# An antibody Fv against ribosomal protein uS15

The target is small ribosomal subunit protein uS15, from the Terrabacteria group: MSDNRLHEKDTGSPEVQIAIFSERINHLTDHLKLHAHDHNSRRGLLQLVGKRRRLLNYLQRKDVERYRAVIAKLGLRR

The starting antibody Fv: VH: QVQLQESGGGLVNLGGSMTLSCVASGFILFLYTMSWVRQTPEKTLELVAAIEPVEGIQYYPDTLKGRVTISRDNAKKTLYLQMSSLNFEDTALYYCARGESKVDAMVYWGQGTTVTVSS VL: DIELTQSPPSLPVSLGDQVSISCRSSQSLLDSKGNNLLHWYLQKPGQSPKLVIYKASNRFSGVPDRFSGSGSGTDFTLKISRVAAEDLGLYFCSQTLYDIPTFGSGTKLEIK

In silico complex, binder last:
Amino acid sequence: MSDNRLHEKDTGSPEVQIAIFSERINHLTDHLKLHAHDHNSRRGLLQLVGKRRRLLNYLQRKDVERYRAVIAKLGLRR
Amino acid sequence: QVQLQESGGGLVNLGGSMTLSCVASGFILFLYTMSWVRQTPEKTLELVAAIEPVEGIQYYPDTLKGRVTISRDNAKKTLYLQMSSLNFEDTALYYCARGESKVDAMVYWGQGTTVTVSS
Amino acid sequence: DIELTQSPPSLPVSLGDQVSISCRSSQSLLDSKGNNLLHWYLQKPGQSPKLVIYKASNRFSGVPDRFSGSGSGTDFTLKISRVAAEDLGLYFCSQTLYDIPTFGSGTKLEIK
């Protein structure tokens, strides 16, 4: 059985969006460690975490194996 | 200046419950891995609980799962440890510690608060 | 859980001695980036642990160069080339490879 799951879901897929949010979350976290009073960045960070959580919840409902794969790949734990 | 100060220890009866607090200053609490580590009377160090930055995923040793809970309140700058069903093996000095991602280790530790379980 | 075995449990010394402390892990501590996630702490009497060496061989900020760490995989050594009074206390190795850090049983460095 050929595994062709790499085709249509890579552009804009939940996995790609979660990875992008995860990178932005990491960047803002490091930024806030140095710039603790940057309230705009703090708000942005919390918004990104909420967006990522909603996508993770969506993925978990739709396809638990894809959810487990993205959690493992990105080092996220739930 | 990074500071961690634990409180809430003391004498507790076998089977009882207890909540420890750690007041954090000089940094934004939810941006760091925070941990509770205990030192037994034999001087053995053991992780009790950890909480990840931002999203706050919690980790517990298998032997403690179900009776300990780590939580944080960023507005109060306070980390908590709730323990229940306490037994004699829980007698220890409890430290709050902050992780440092570049080092991959706990770097800042408080002075600790002592919990003594008695019958 | 990853077990860390330290030896010796006690190490009586004279000031100026060269000493070594061993830490052996039940499994490799090498991560996918090539780092050995093994660290060394010193706990002086009445104090909390303080980081001395991180990732097997890196001295933490402010640690004198008489401290050195070595080893890879499962076997690690902390060396102190000229023990000073301020070096006395309880040494722990610790690993952070997975979610649950573990600690060695400790080595007490004390005056003969």

The site combines a helical surface, running from N26 to R53, with the target's arginine-rich C-terminal end. Binder residues carry H: for the heavy chain or L: for the light chain, numbered sequentially along each; unprefixed residues belong to the target. All structures are models, and every effect on binding is calculated rather than measured. Each variant is compared with the parent sequence, the best design so far.

## 1. H:Y32 and H:I57

Y to F at position H:32 accompanies I to L at position H:57. The tyrosine rests against K33, the isoleucine against R77. The variant is predicted to bind worse. It cannot be placed reliably on the target, so contacts do not explain why these conservative changes cost anything.

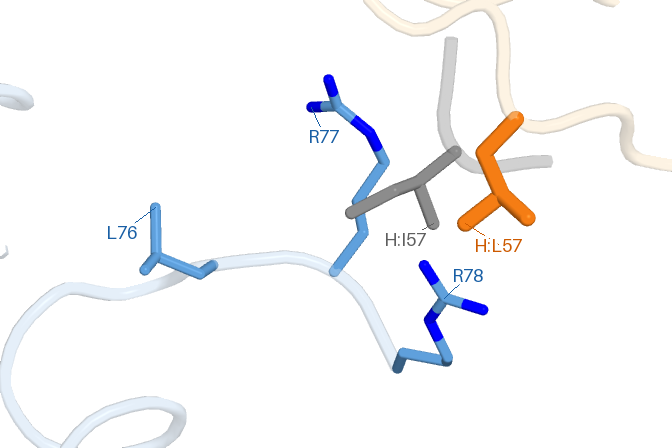
I to L at position H:57 near L76, R77 and R78, with the old side chain gray, the new one orange and target residues blue. Only one of the repeated predictions is pictured each time, with dashes for its possible hydrogen bonds; only those that persist from model to model count as bonds in the text.

## 2. H:I57

The isoleucine touching R77 undergoes one mutation, I to Y at position H:57. Predicted binding is about the same, and the parent stays. Tyrosine lies against R78 instead, perhaps trading one arginine contact for an equivalent one.

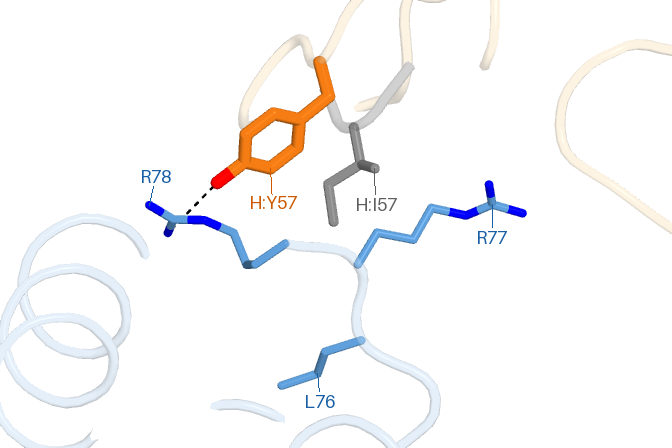
I to Y at position H:57 near L76, R77 and R78.

## 3. H:Y32 and L:D99

Y to R at position H:32 replaces the ring beside K33, while D to E at position L:99 lengthens an acid salt-bridged to R77. This pair is predicted to bind worse, with no dependable placement. Arginine might repel K33, but neither mutation is isolated.

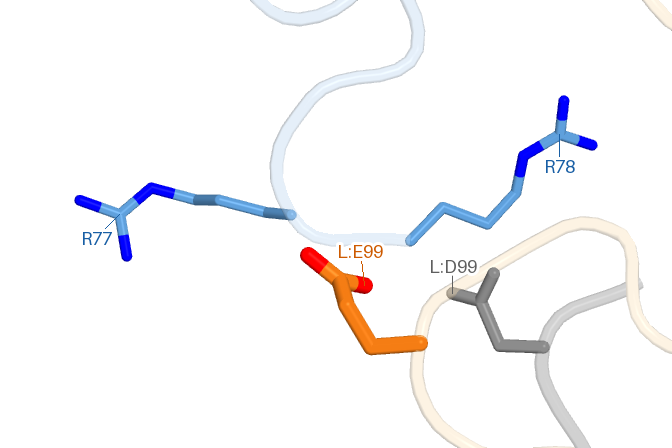
D to E at position L:99 near R77 and R78.

## 4. H:L31, H:Y32 and H:I57

The mutations are L to R at position H:31, Y to N at position H:32 and I to W at position H:57. The leucine touches T29, L32 and K33, the tyrosine K33, and the isoleucine R77. The variant is predicted to bind far worse. Its position is uncertain; losing nonpolar surface in CDR-H1 is one possible cause.

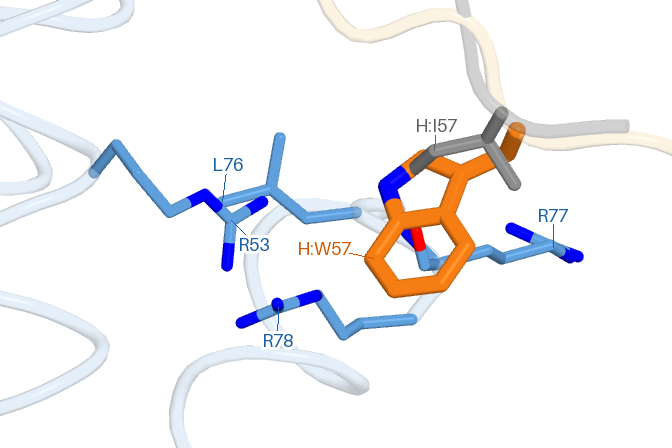
I to W at position H:57, overlaid on the earlier design's pose, with R53, L76, R77 and R78.

## 5. H:P53 and H:S101

P to Q at position H:53 changes a residue without lasting target contact, and S to K at position H:101 changes one that grazes K33. The variant is predicted to bind better and becomes the parent sequence. Glutamine brushes T29 and K33, and lysine just reaches N26. H:V54 gains T29 and loses V49, while H:L31 loses T29. Removing proline may let CDR-H2 settle differently, but such faint new contacts explain little.

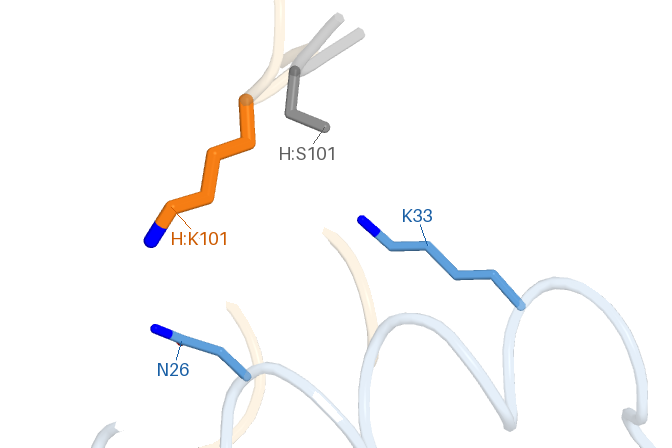
S to K at position H:101 with N26 and K33.

## 6. H:I28, H:Y32 and H:E55

I to M at position H:28 joins Y to E at position H:32 and E to D at position H:55. The old residues touch A36, K33 and V49 respectively, and H:E55 also forms salt bridges with R52 and R53. Far worse binding is predicted. Methionine keeps A36 and the new glutamate pairs with K33, but aspartate retains only R52, and L:D99 loses its salt bridge to R77. The new ion pair apparently cannot repay these losses.

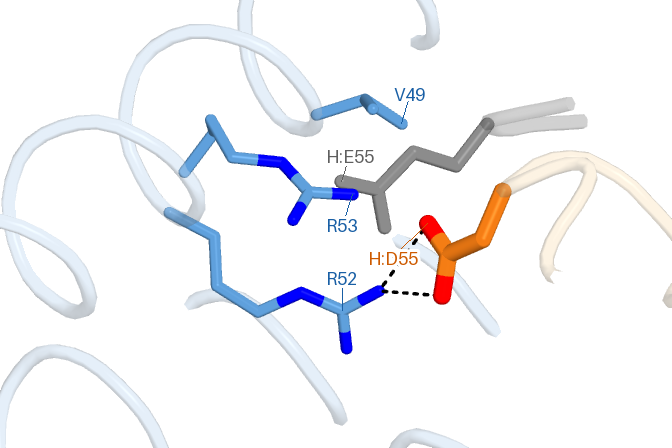
E to D at position H:55 with V49, R52 and R53.

## 7. H:L31, H:Y32 and H:V54

Larger side chains arrive through L to Y at position H:31, Y to W at position H:32 and V to F at position H:54. The leucine contacts L32 and K33, the tyrosine K33, and the valine T29 and L45. The combination is predicted to bind far worse and finds no convincing placement. Together, the rings may crowd the helical surface.

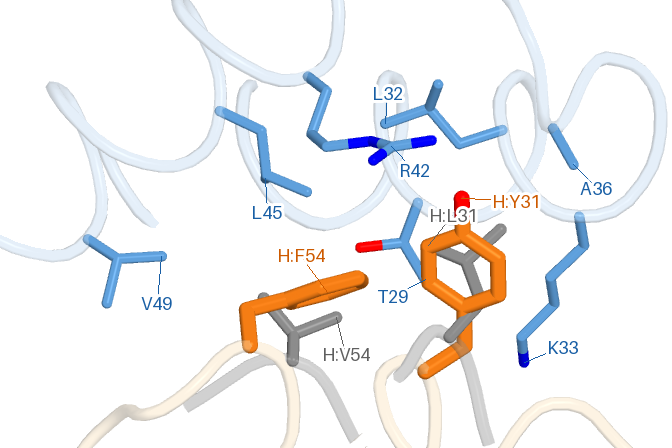
V to F at position H:54 and L to Y at position H:31, facing T29, L32, K33, A36, R42, L45 and V49.

## 8. H:Y59, H:D104 and L:D99

This variant combines Y to F at position H:59, D to N at position H:104 and D to N at position L:99. H:Y59 lies against R77, L:D99 forms a salt bridge with it, and H:D104 has no stable target contact. The variant is predicted to bind better, so all three mutations carry forward. L:N99 touches R78 and hydrogen-bonds to its backbone, H:N104 grazes R78, and H:F59 makes no persistent contact. H:E55 takes over pairing with R77. The target's tail may sit more favorably, although no single mutation can be credited.

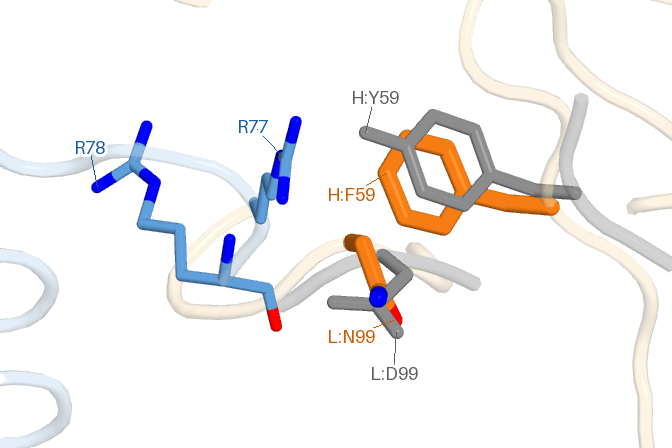
D to N at position L:99 and Y to F at position H:59, with R77 and R78.

## 9. H:F30, L:L37 and L:L97

F to H at position H:30 alters a ring lying against R42 and L45. L to G at position L:37 and L to F at position L:97 replace leucines that skim R78. The prediction is far worse binding. Histidine only brushes R42, and neither new light-chain residue holds a contact. The tail rearranges, with H:E55 and H:I57 switching from R77 to R78. Lost nonpolar contact plausibly contributes.

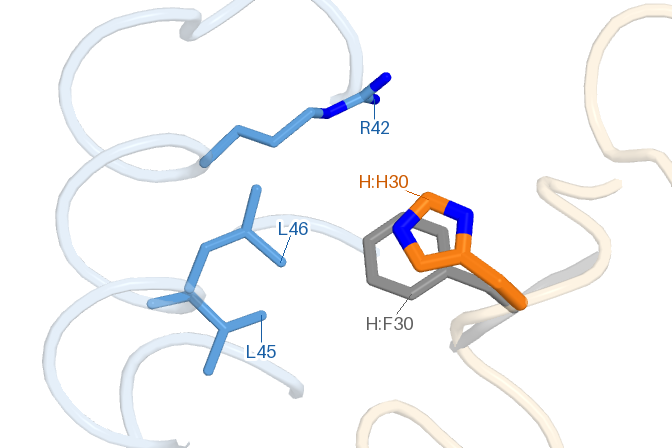
F to H at position H:30 with R42, L45 and L46.

## 10. H:I57 and H:N104

I to P at position H:57 changes a neighbor of R77, and N to R at position H:104 changes a residue lightly touching R78. The variant is predicted to bind worse. Proline still meets R77, but arginine finds no partner. H:Q53 gains a hydrogen bond to K33, while H:V54 loses L45, H:E55 its salt bridge to R77, and H:K101 its hydrogen bond to N26. Loop distortion or repulsion from the basic tail could be responsible.

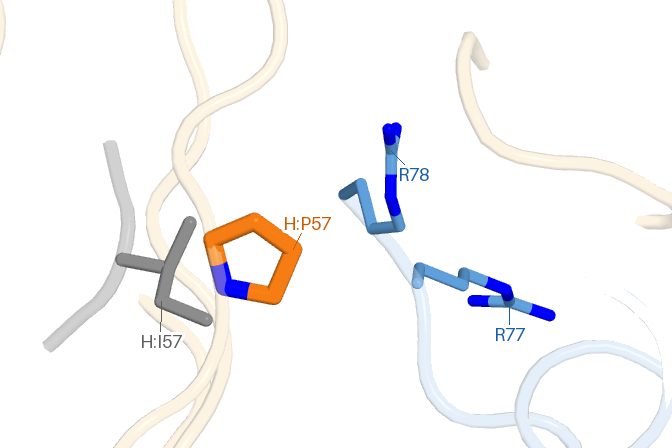
I to P at position H:57 with R77 and R78.

## 11. H:K101

K to R at position H:101 replaces a lysine hydrogen-bonded to N26. This mutation is predicted to improve binding and enters the parent sequence. Arginine lies along N26 and forms a salt bridge with D30, probably because its broad guanidinium group reaches the carboxylate more readily. Elsewhere, H:E52 and H:E55 pair with R78 and H:L31 regains T29, while H:E55 and H:I57 release R77 and H:F30 loses L45.

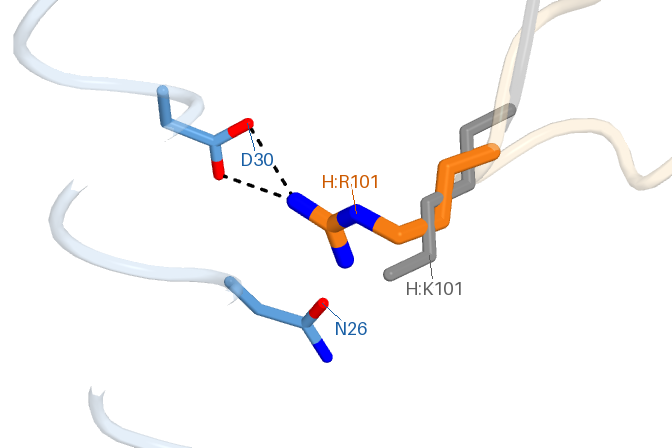
K to R at position H:101 with N26 and D30.

## 12. H:F30 and H:K102

F to G at position H:30 removes the ring against R42, and K to R at position H:102 replaces a lysine paired with D30. Worse binding is predicted. Neither new residue keeps a contact, and the binder shifts on the target. Either loss could matter; preserving charge at H:102 does not preserve its salt bridge here.

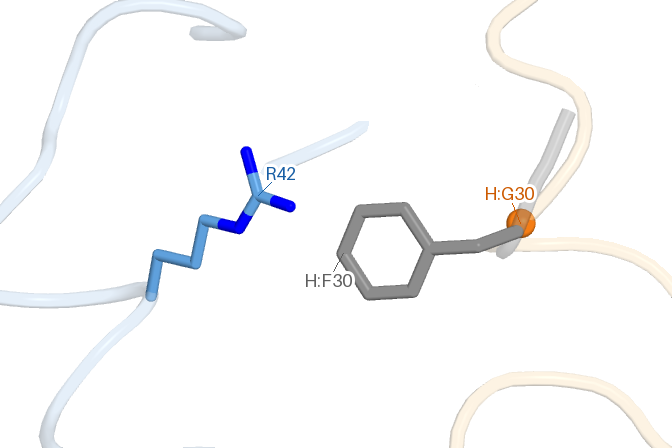
F to G at position H:30 with R42.

## 13. L:N99

N to Y at position L:99 replaces an amide that touches R77 and hydrogen-bonds to the R78 backbone. The variant is predicted to bind worse. Tyrosine keeps R77 but loses that bond. The H:E52 salt bridge to R78 and the L:S32 hydrogen bond to the A72 backbone also disappear, suggesting that asparagine helps position the whole tail.

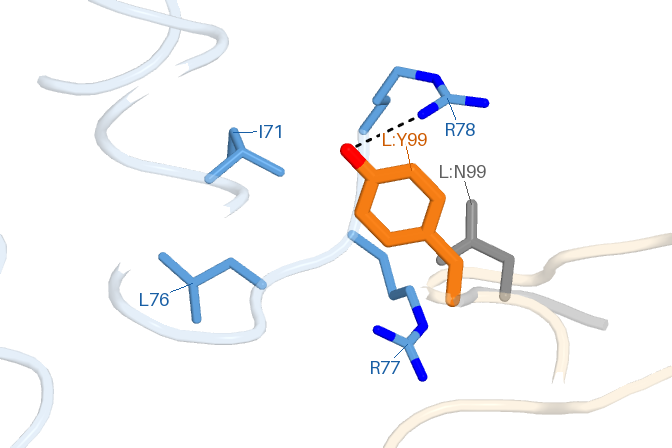
N to Y at position L:99 with I71, L76, R77 and R78.

## 14. H:F59

F to V at position H:59 shrinks a side chain that now contacts R77 and R78. Predicted binding hardly changes, and the parent is retained. Valine only grazes R77, L:N99 loses its tail contacts, and L:S32 loses its bond to A72. The contacts do not explain this tolerance.

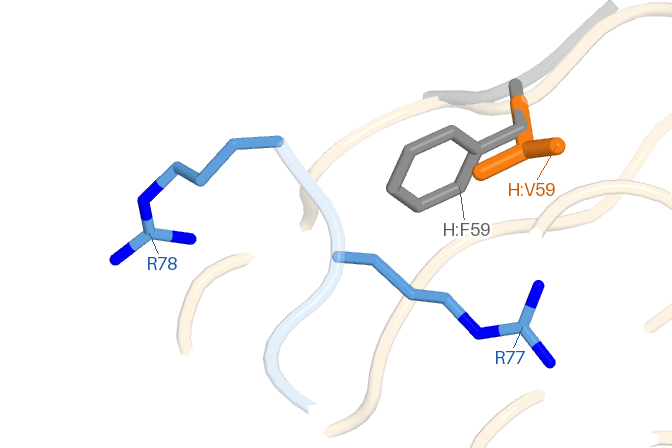
F to V at position H:59 with R77 and R78.

## 15. H:V54, L:Y98 and L:N99

V to I at position H:54 comes with Y to W at position L:98 and N to V at position L:99. The valine touches T29 and L45, the tyrosine's backbone hydrogen-bonds to R77, and the asparagine touches R77 and bonds to the R78 backbone. This variant is predicted to bind far worse. Isoleucine adds V49, but both hydrogen bonds vanish, the binder moves, and H:E55 loses R78. A loosened hold on the tail may outweigh the added nonpolar contact.

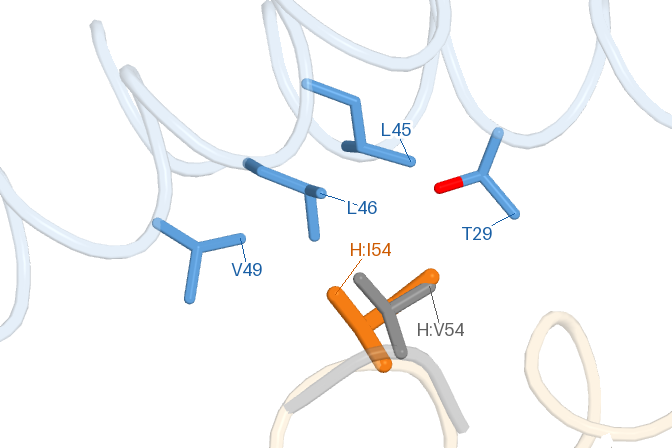
V to I at position H:54 with T29, L45, L46 and V49.

## 16. H:E55

E to D at position H:55 shortens a side chain touching V49 and salt-bridged to R52, R53 and R78. The shorter acid is predicted to bind worse. It keeps R52 and R78 but loses V49, and holds R53 only through a backbone hydrogen bond. H:V54 trades T29 for V49. As in variant 6, glutamate's extra methylene seems necessary to span this arginine cluster.

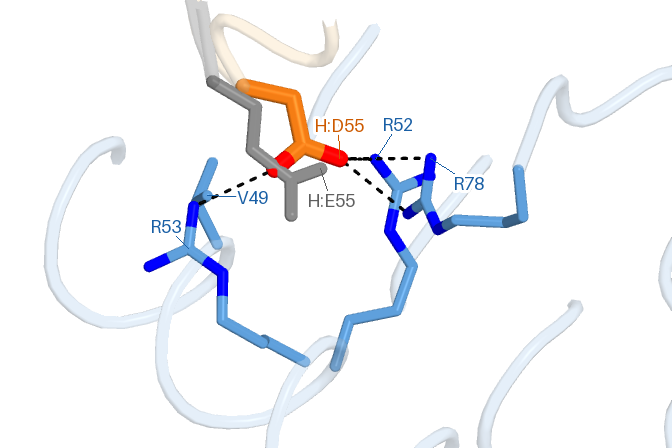
E to D at position H:55 with V49, R52, R53 and R78.

## What the target wants

The best design is variant 11: VH: QVQLQESGGGLVNLGGSMTLSCVASGFILFLYTMSWVRQTPEKTLELVAAIEQVEGIQFYPDTLKGRVTISRDNAKKTLYLQMSSLNFEDTALYYCARGERKVNAMVYWGQGTTVTVSS VL: DIELTQSPPSLPVSLGDQVSISCRSSQSLLDSKGNNLLHWYLQKPGQSPKLVIYKASNRFSGVPDRFSGSGSGTDFTLKISRVAAEDLGLYFCSQTLYNIPTFGSGTKLEIK

It carries H:Q53, H:F59, H:R101, H:N104 and L:N99. It is predicted to bind far better than the start, with a confidently modelled interface.

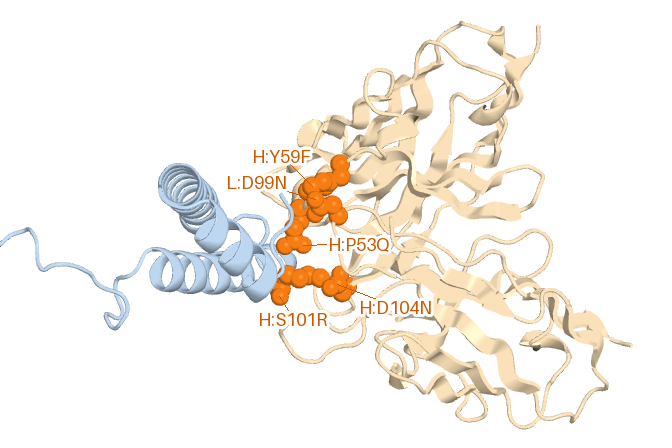
The final complex, with the target pale blue, the binder pale orange and side chains that differ from the start as orange spheres.

The predictions favor charges matched to local partners: arginine at H:101 for D30, and glutamate rather than aspartate at H:55 for R52, R53 and R78. H:K102 and H:E52 support these pairings. At the tail they favor a small hydrogen-bonding amide at L:99, alongside backbone bonds from L:T96 and L:Y98 to R77.

On the helical surface, they favor keeping the nonpolar and aromatic set of H:I28, H:F30, H:L31, H:Y32 and H:V54, though these were only changed in combinations. Every variant altering H:Y32 fares worse. H:57 tolerates tyrosine and H:59 valine, without predicted gain. The models argue against shortening H:E55, placing a bulky ring at L:99, or enlarging several helix-facing side chains at once.